User: The target is an HNH nuclease domain-containing protein. Where does my 94-residue minibinder sit on it?

Target: MTNTIKKYQLEEMVQAGVIKQFEESDRQIYYVSKYGNFYSQSKSNPEKIKQMKLSPCGQGYLRAHINNKMVKPHIVVAETFIRKRDRAKGEVINHLDGCRENCNIENLEVTTQSLNVKHSYESKKERRRLTFEKAERIRELYQVEGLSFNALARMMDCSATSVKQVIEGRTFNNKFKKS

Starting binder: SKSLRERLDELKAAGGRASYKEMMAAYRAFMSEKYKVKYGNYSRELKDLARELAEVFEASAERLRREARSKKFRLYYLEYLPWAVSFRFFARNN

A model of the two together, with the target as the first chain:
Amino acid sequence: MTNTIKKYQLEEMVQAGVIKQFEESDRQIYYVSKYGNFYSQSKSNPEKIKQMKLSPCGQGYLRAHINNKMVKPHIVVAETFIRKRDRAKGEVINHLDGCRENCNIENLEVTTQSLNVKHSYESKKERRRLTFEKAERIRELYQVEGLSFNALARMMDCSATSVKQVIEGRTFNNKFKKS
Amino acid sequence: SKSLRERLDELKAAGGRASYKEMMAAYRAFMSEKYKVKYGNYSRELKDLARELAEVFEASAERLRREARSKKFRLYYLEYLPWAVSFRFFARNN
Repeated sequence: MTNTIKKYQLEEMVQAGVIKQFEESDRQIYYVSKYGNFYSQSKSNPEKIKQMKLSPCGQGYLRAHINNKMVKPHIVVAETFIRKRDRAKGEVINHLDGCRENCNIENLEVTTQSLNVKHSYESKKERRRLTFEKAERIRELYQVEGLSFNALARMMDCSATSVKQVIEGRTFNNKFKKS
Repeated sequence: SKSLRERLDELKAAGGRASYKEMMAAYRAFMSEKYKVKYGNYSRELKDLARELAEVFEASAERLRREARSKKFRLYYLEYLPWAVSFRFFARNN
């Protein structure tokens, strides 16, 4: 069984925005998916497409060797699908769930150290707007989809602490309402 | 809540006809289990589940590609393939 995608599938995924070219050498075209999968396509034989191996480094981030240079997958995913970092402003790519191996686009954000602190402030203010509707949705997604507290917080636009409190039954626990 | 094994068994019983919601729930359940452990310390059961998920996602993608009557459902085929490839790659390399 093949462990990669075919050329026509790659083309359809590009048209759908699921995968994008991010790098090109004399011999290879390199692609990344929204889910952090990496592929190389041979220019001399475009039907030859390989999934690339990603390995952690000593700091827990994934690394890949692409076009004779070492790249960090989380940076490639975020800059391909969100936006390029402004290195002069000290922008970094943050892992929202704290798992440095999780390079799914939904887990990544472009931010700065100062913006991270400010974002935390603003997120706490906005998280005070959690509603019973959102809380019920959080419980459903947690039980059915198995999402992390951080992923749920991002999806529902509230704090991970608020999500945790809802899941643990500390807030929005309305046992007296008919469900 | 349903375990990953339970979700996988339901997908297998569906014979490639599981809903997008069910397929996504299984994918996210797998990713949640994977991210709970340190890289490289994955259980044999998790690796076996990945191989089985790859087979299910491959079957669902193939069925949708062959049978889907709308652009919406054909697009689900395109989302399933990266996940199927990732599941198989995980099982073979861990």

Expert: The site spans the target's N-terminal segment and helix, strands and loops from Ser33 to Pro56, and a loop around Glu101. All structures and binding effects here are computed rather than measured.

User: Binder Leu78 packs against target Glu12 and Met13, while Met24 grazes target Glu145, and Arg92 target Met1 and Asn3. True or false: Met24His/Leu78Ala/Arg92Gln would favor binding.

Expert: True, as predicted, and this mutant becomes the incumbent. His24 lightly touches target Glu106, Ala78 target Met13, Ala16 and Val18, and Gln92 target Thr2 and Asn3. Binder Tyr77 and Phe89 gain packing on target Glu12 and Asn3 respectively, though Tyr27 loses its hydrogen bond to target Asn104. Smaller side chains may let helix 4 settle better, but no single change can be credited.

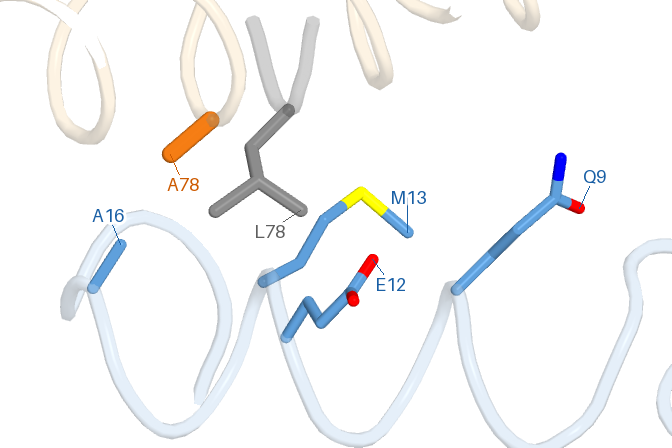
Leu78Ala near target Glu12 and Met13, with the old side chain gray, the new one orange and target residues blue. The close-ups each come from a single predicted structure, whose polar contacts are dashed; the discussion ignores those that don't recur across predictions.

User: Binder loop residue Tyr39 rests on target Pro56 and Glu101. Does Tyr39Met lose or gain affinity?

Expert: Neither, by prediction, so the incumbent stays. Methionine keeps only the Pro56 contact, which may be the more useful one.

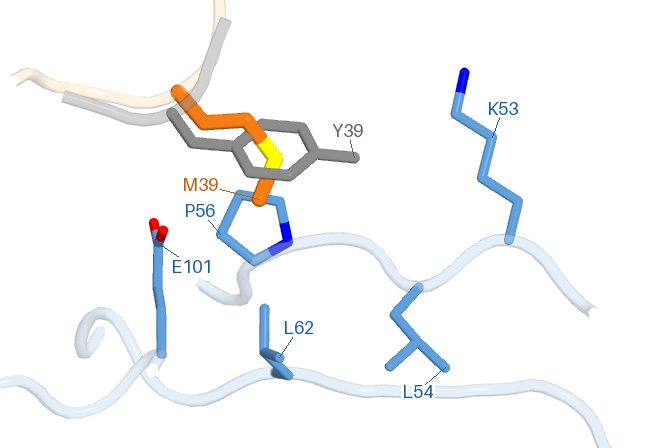
Tyr39Met beside target Leu54, Pro56 and Glu101.

User: Val85, in binder helix 4, touches target Gln51. Would Val85Arg leave binding unaffected?

Expert: No, predicted binding drops sharply, and the mutant cannot be placed reliably. A long, charged side chain probably does not fit where compact valine sits.

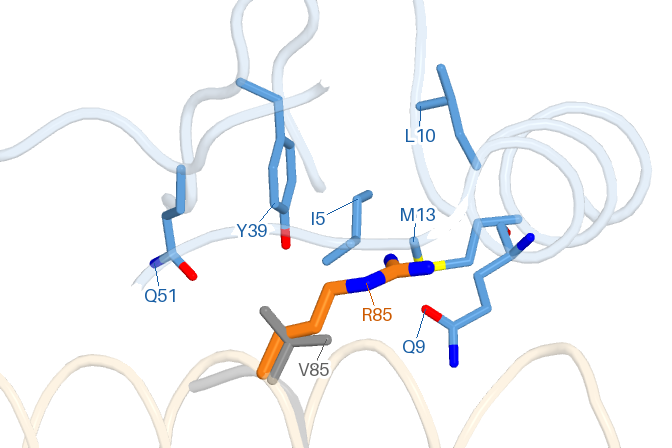
Val85Arg laid onto the earlier pose, near target Ile5, Met13 and Gln51.

User: Binder loop residue Arg17 has no consistent target contact. Is Arg17Lys an upgrade?

Expert: No, more of a predicted sidegrade, and it is not kept. Lysine also finds no partner, presumably because this position lies away from the interface.

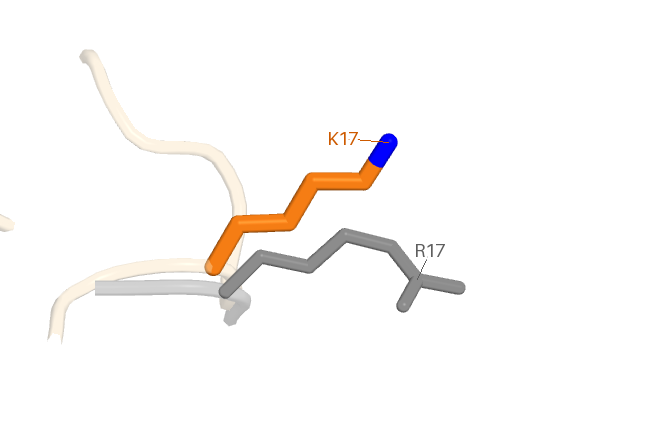
Arg17Lys, with no target residue close enough to draw.

User: His24, in binder helix 2, brushes target Glu106. Would binding be better or worse after His24Arg?

Expert: Neither; it is expected to be similar, so histidine stays. Arginine forms a salt bridge with Glu106, but shedding water and ordering its side chain may cancel the benefit.

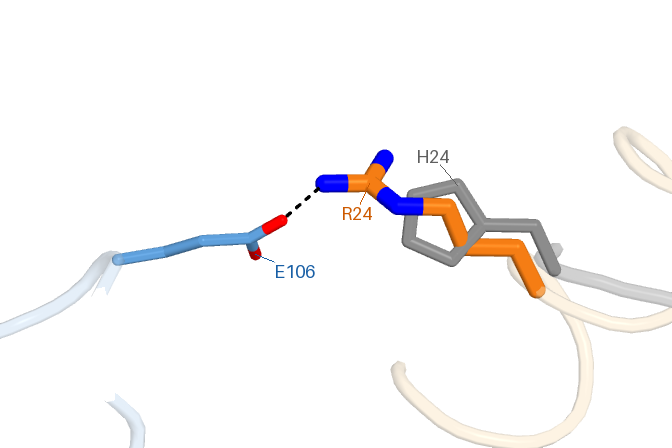
His24Arg beside target Glu106.

User: Binder Tyr35, also in helix 2, lies against target Cys99, Glu101 and Asn102. True or false: Tyr35Asn would favor binding.

Expert: False; it is predicted to disfavor binding. Asparagine retains only Cys99, and binder Tyr39 loses its packing on target Pro56 and Glu101. The ring likely both covers the target loop and supports its neighbor.

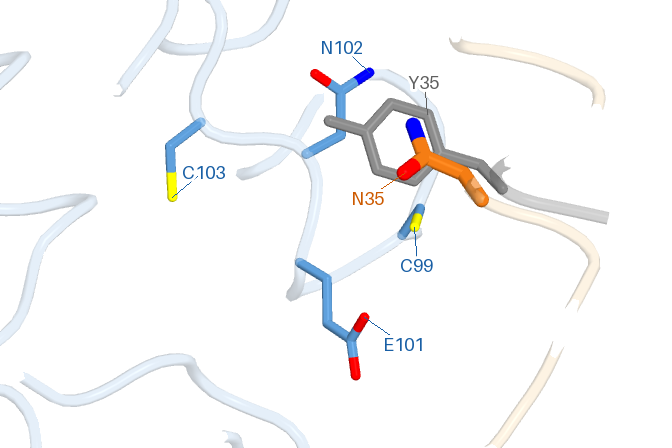
Tyr35Asn beside target Cys99, Glu101 and Asn102.

User: Arg65, in binder helix 3, touches target Tyr8 and forms a salt bridge with target Glu12. Binder Ala78 and Gln92 have their light contacts. Does Arg65Lys/Ala78Leu/Gln92Arg lose or gain affinity?

Expert: It loses a great deal of predicted affinity, with no dependable bound arrangement. Two changes restore starting residues, and lysine may not reproduce Arg65's contacts, but their effects cannot be separated here.

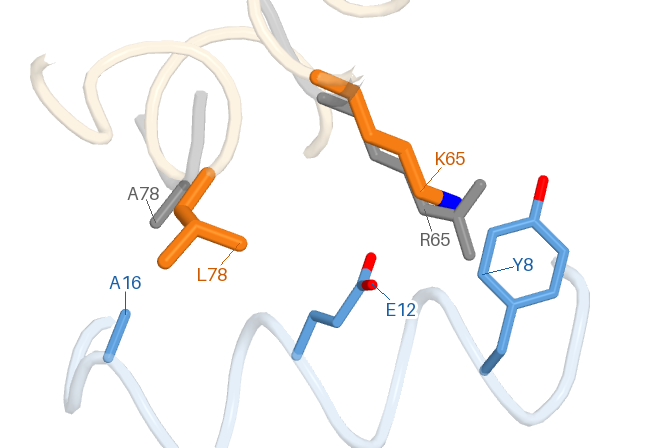
Ala78Leu and Arg65Lys laid onto the earlier pose, near target Tyr8, Glu12 and Ala16.

User: Binder Tyr35 covers the target's Glu101 loop, Trp83 meets the target's own Tyr35, and Val85 meets target Gln51. Would Tyr35Ala/Trp83His/Val85Asn leave binding unaffected?

Expert: No, computed binding falls steeply, and no convincing complex emerges. Losing hydrophobic surface in several places is a plausible cause, though each change's share is unknown.

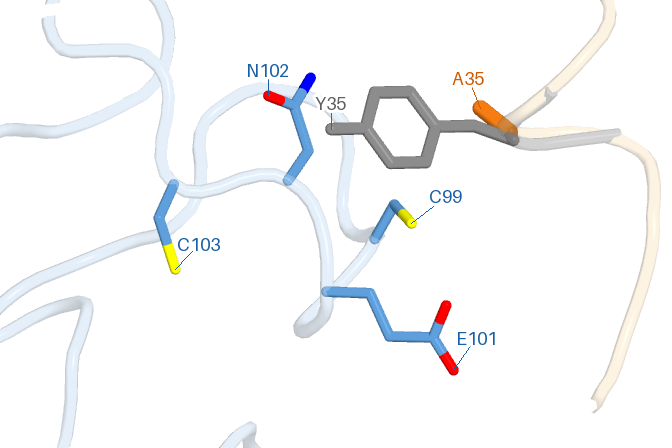
Tyr35Ala laid onto the earlier pose, near target Cys99, Glu101 and Asn102.

User: Is Tyr35Lys alone, replacing the binder ring on that same loop, an upgrade?

Expert: No, a large predicted downgrade, leaving the binder's placement uncertain. A positive charge near target Glu101 apparently cannot substitute for a broad aromatic face.

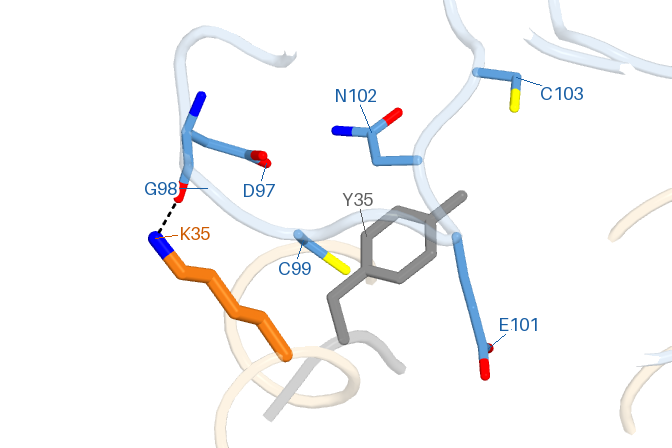
Tyr35Lys near target Asp97, Cys99 and Glu101.

User: Binder Tyr27 leans on target Tyr35, Tyr77 packs and hydrogen-bonds with target Glu12, and Phe89 contacts target Asn3, Gln51 and Lys53. Better or worse after Tyr27Arg/Tyr77Phe/Phe89Tyr?

Expert: Worse, according to the prediction. Arg27 only skims target Asn104 and Glu106, Phe77 packs without the hydrogen bond, and Tyr89 keeps the same partners. The lost ring at 27 or hydroxyl at 77 could matter, but neither is isolated.

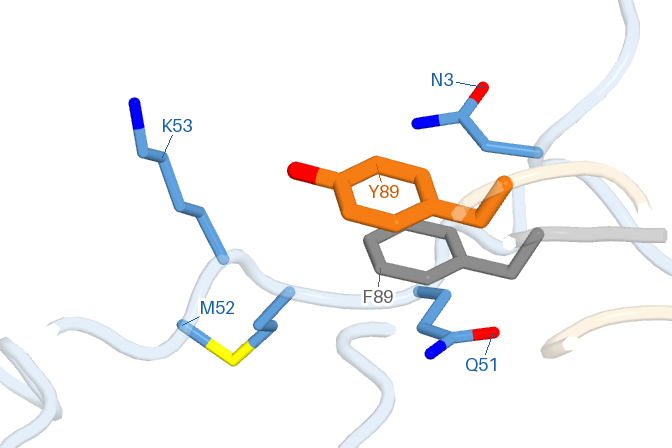
Phe89Tyr beside target Asn3, Gln51 and Lys53.

User: Pro82, in binder helix 4, contacts target Met13 and Tyr35. True or false: Pro82Leu would favor binding.

Expert: True, by a large predicted margin, making this the incumbent. Leucine keeps both contacts and adds target Val18, Ser33 and Tyr39. Binder Glu79 gains a salt bridge with target Lys34, and Val85 reaches target Thr4. Leucine probably fills a largely hydrophobic hollow, and it may steady the helix by supplying the backbone NH that proline lacks.

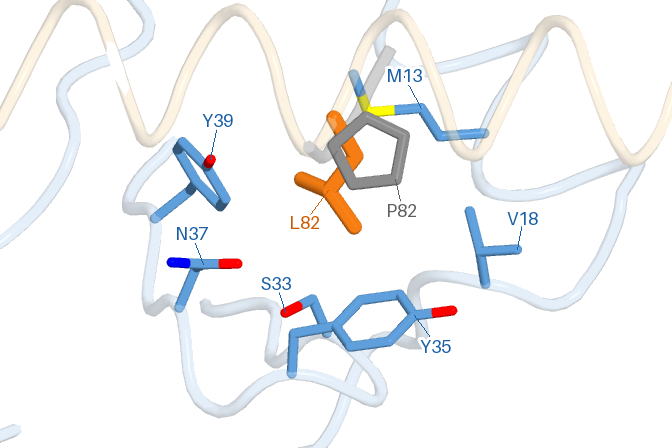
Pro82Leu among target Met13, Val18, Ser33, Tyr35 and Tyr39.

User: Next door, binder Trp83 rests on target Tyr35. Does Trp83Tyr lose or gain affinity against this incumbent?

Expert: It loses modelled affinity. Tyrosine keeps that contact, but binder Tyr27 trades target Tyr35 for a hydrogen bond to target Asn104, and Glu79's salt bridge disappears. New contacts from binder Tyr39 to target Leu62 and binder Arg74 to target Glu12 do not compensate. The larger ring may hold a better overall fit.

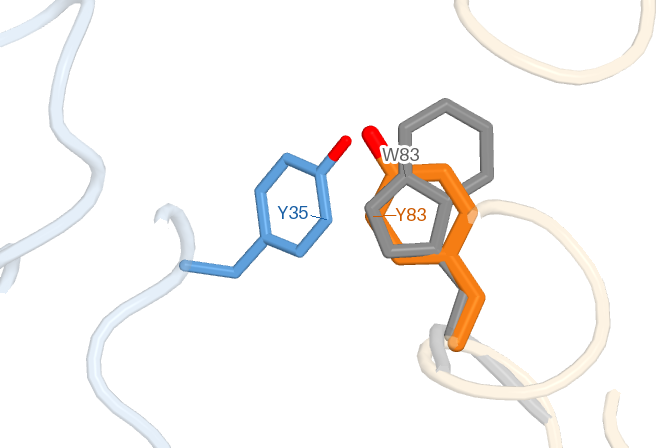
Trp83Tyr beside target Tyr35, with the old binder laid onto the new pose.

User: Farther along helix 4, binder Phe89 now lies on target Gln51 and Lys53. Would Phe89Leu leave binding unaffected?

Expert: No, binding is predicted to drop. Leucine touches target Asn3, Thr4 and Gln51 but loses Lys53, whose aliphatic stem may pack better against a flat ring.

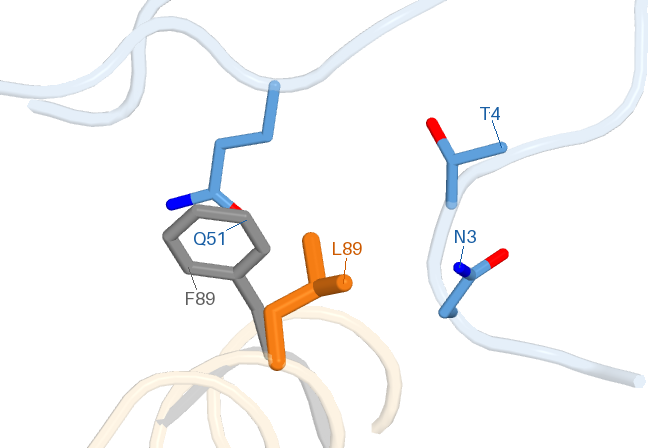
Phe89Leu near target Asn3, Thr4 and Gln51, with the old binder laid onto the new pose.

User: Binder Ser86, in the same helix, hydrogen-bonds to target Asn37. Is Ser86Leu an upgrade?

Expert: No, a computed downgrade. Leucine touches Asn37 without that bond. The binder gains links to target Asn104 and Glu12 but loses contacts with target Thr4, Lys34 and Lys53, suggesting that bulk at this polar spot shifts the helix.

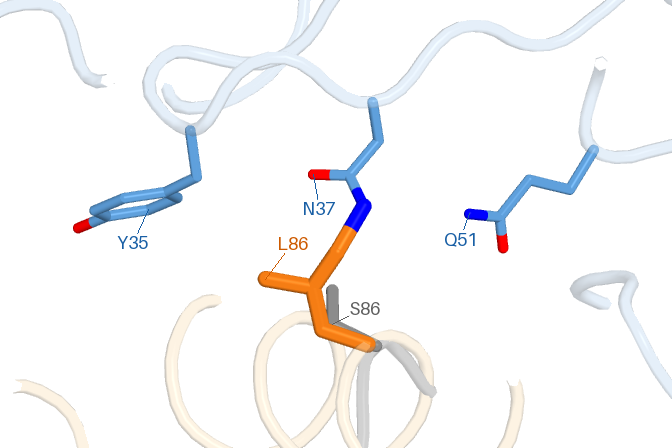
Ser86Leu near target Tyr35, Asn37 and Gln51, with the old binder laid onto the new pose.

User: Binder Arg88, also in helix 4, has no stable target partner in the incumbent. Better or worse after Arg88Asp?

Expert: Better, as modelled, so this becomes the incumbent. Aspartate hydrogen-bonds to target Asn3, although binder Val85 leaves target Thr4. A short acceptor seems well suited to that asparagine.

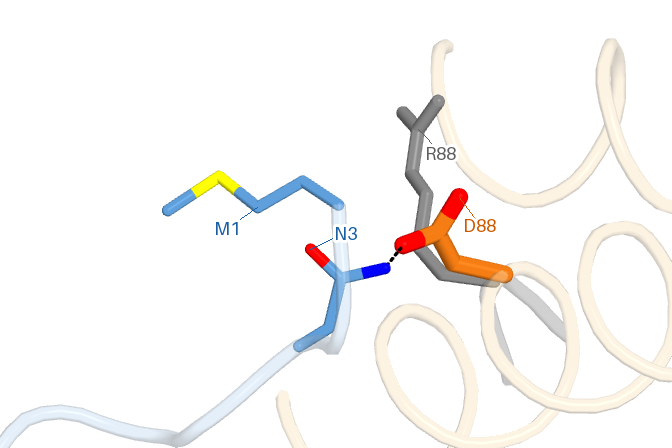
Arg88Asp beside target Met1 and Asn3.

User: Binder Gln92, near that helix's end, now hydrogen-bonds to target Asn3. True or false: Gln92Arg would favor binding.

Expert: False; predicted binding is essentially unaffected, and glutamine stays. Arginine packs against target Thr2 instead, perhaps an even trade.

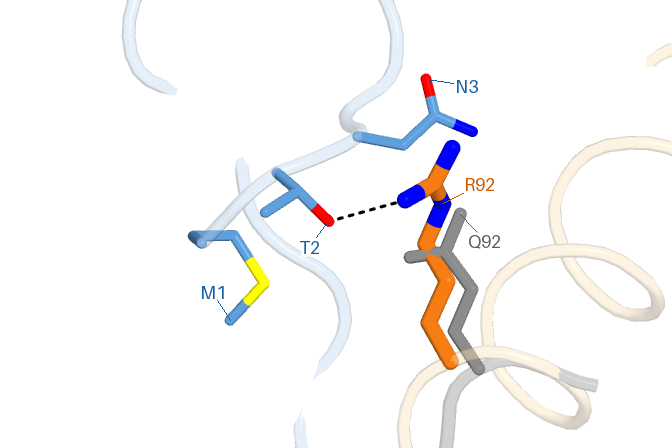
Gln92Arg near target Met1, Thr2 and Asn3.

User: Which design is best overall?

Expert: The one carrying Met24His/Leu78Ala/Pro82Leu/Arg88Asp/Arg92Gln, predicted to bind far better than the start: SKSLRERLDELKAAGGRASYKEMHAAYRAFMSEKYKVKYGNYSRELKDLARELAEVFEASAERLRREARSKKFRLYYAEYLLWAVSFDFFAQNN

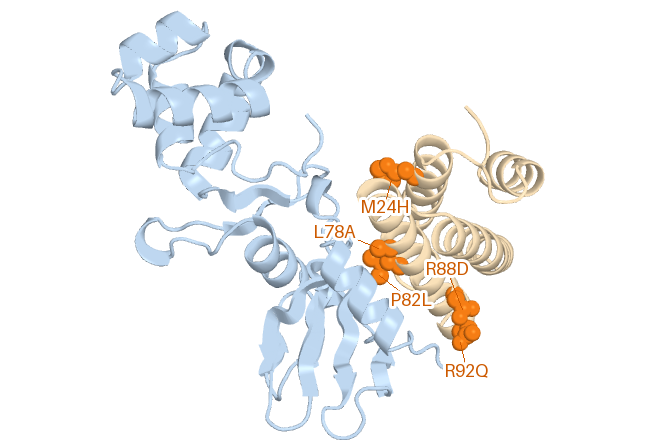
The final complex, with the target pale blue, the binder pale orange and side chains that differ from the start as orange spheres.

User: What does this target want from a binder?

Expert: The predictions favor a closely fitted helix 4, with leucine at 82 against target Met13, Tyr35 and Tyr39, tryptophan at 83, compact valine at 85 and an aromatic ring at 89. They favor small polar partners for the target's asparagines: Ser86 for Asn37 and Asp88 for Asn3. From helix 2, they prefer tyrosine at 35 over the target's Glu101 loop. Binder Arg65 and Tyr77 engage target Glu12 and look worth keeping, although neither is changed alone.

The swaps at binder positions 17, 24, 39 and 92 make little predicted difference individually, even when one adds a salt bridge. The predictions argue against proline at 82, arginine at 85, leucine at 86, and smaller or nonaromatic replacements for the rings at 35, 83 and 89.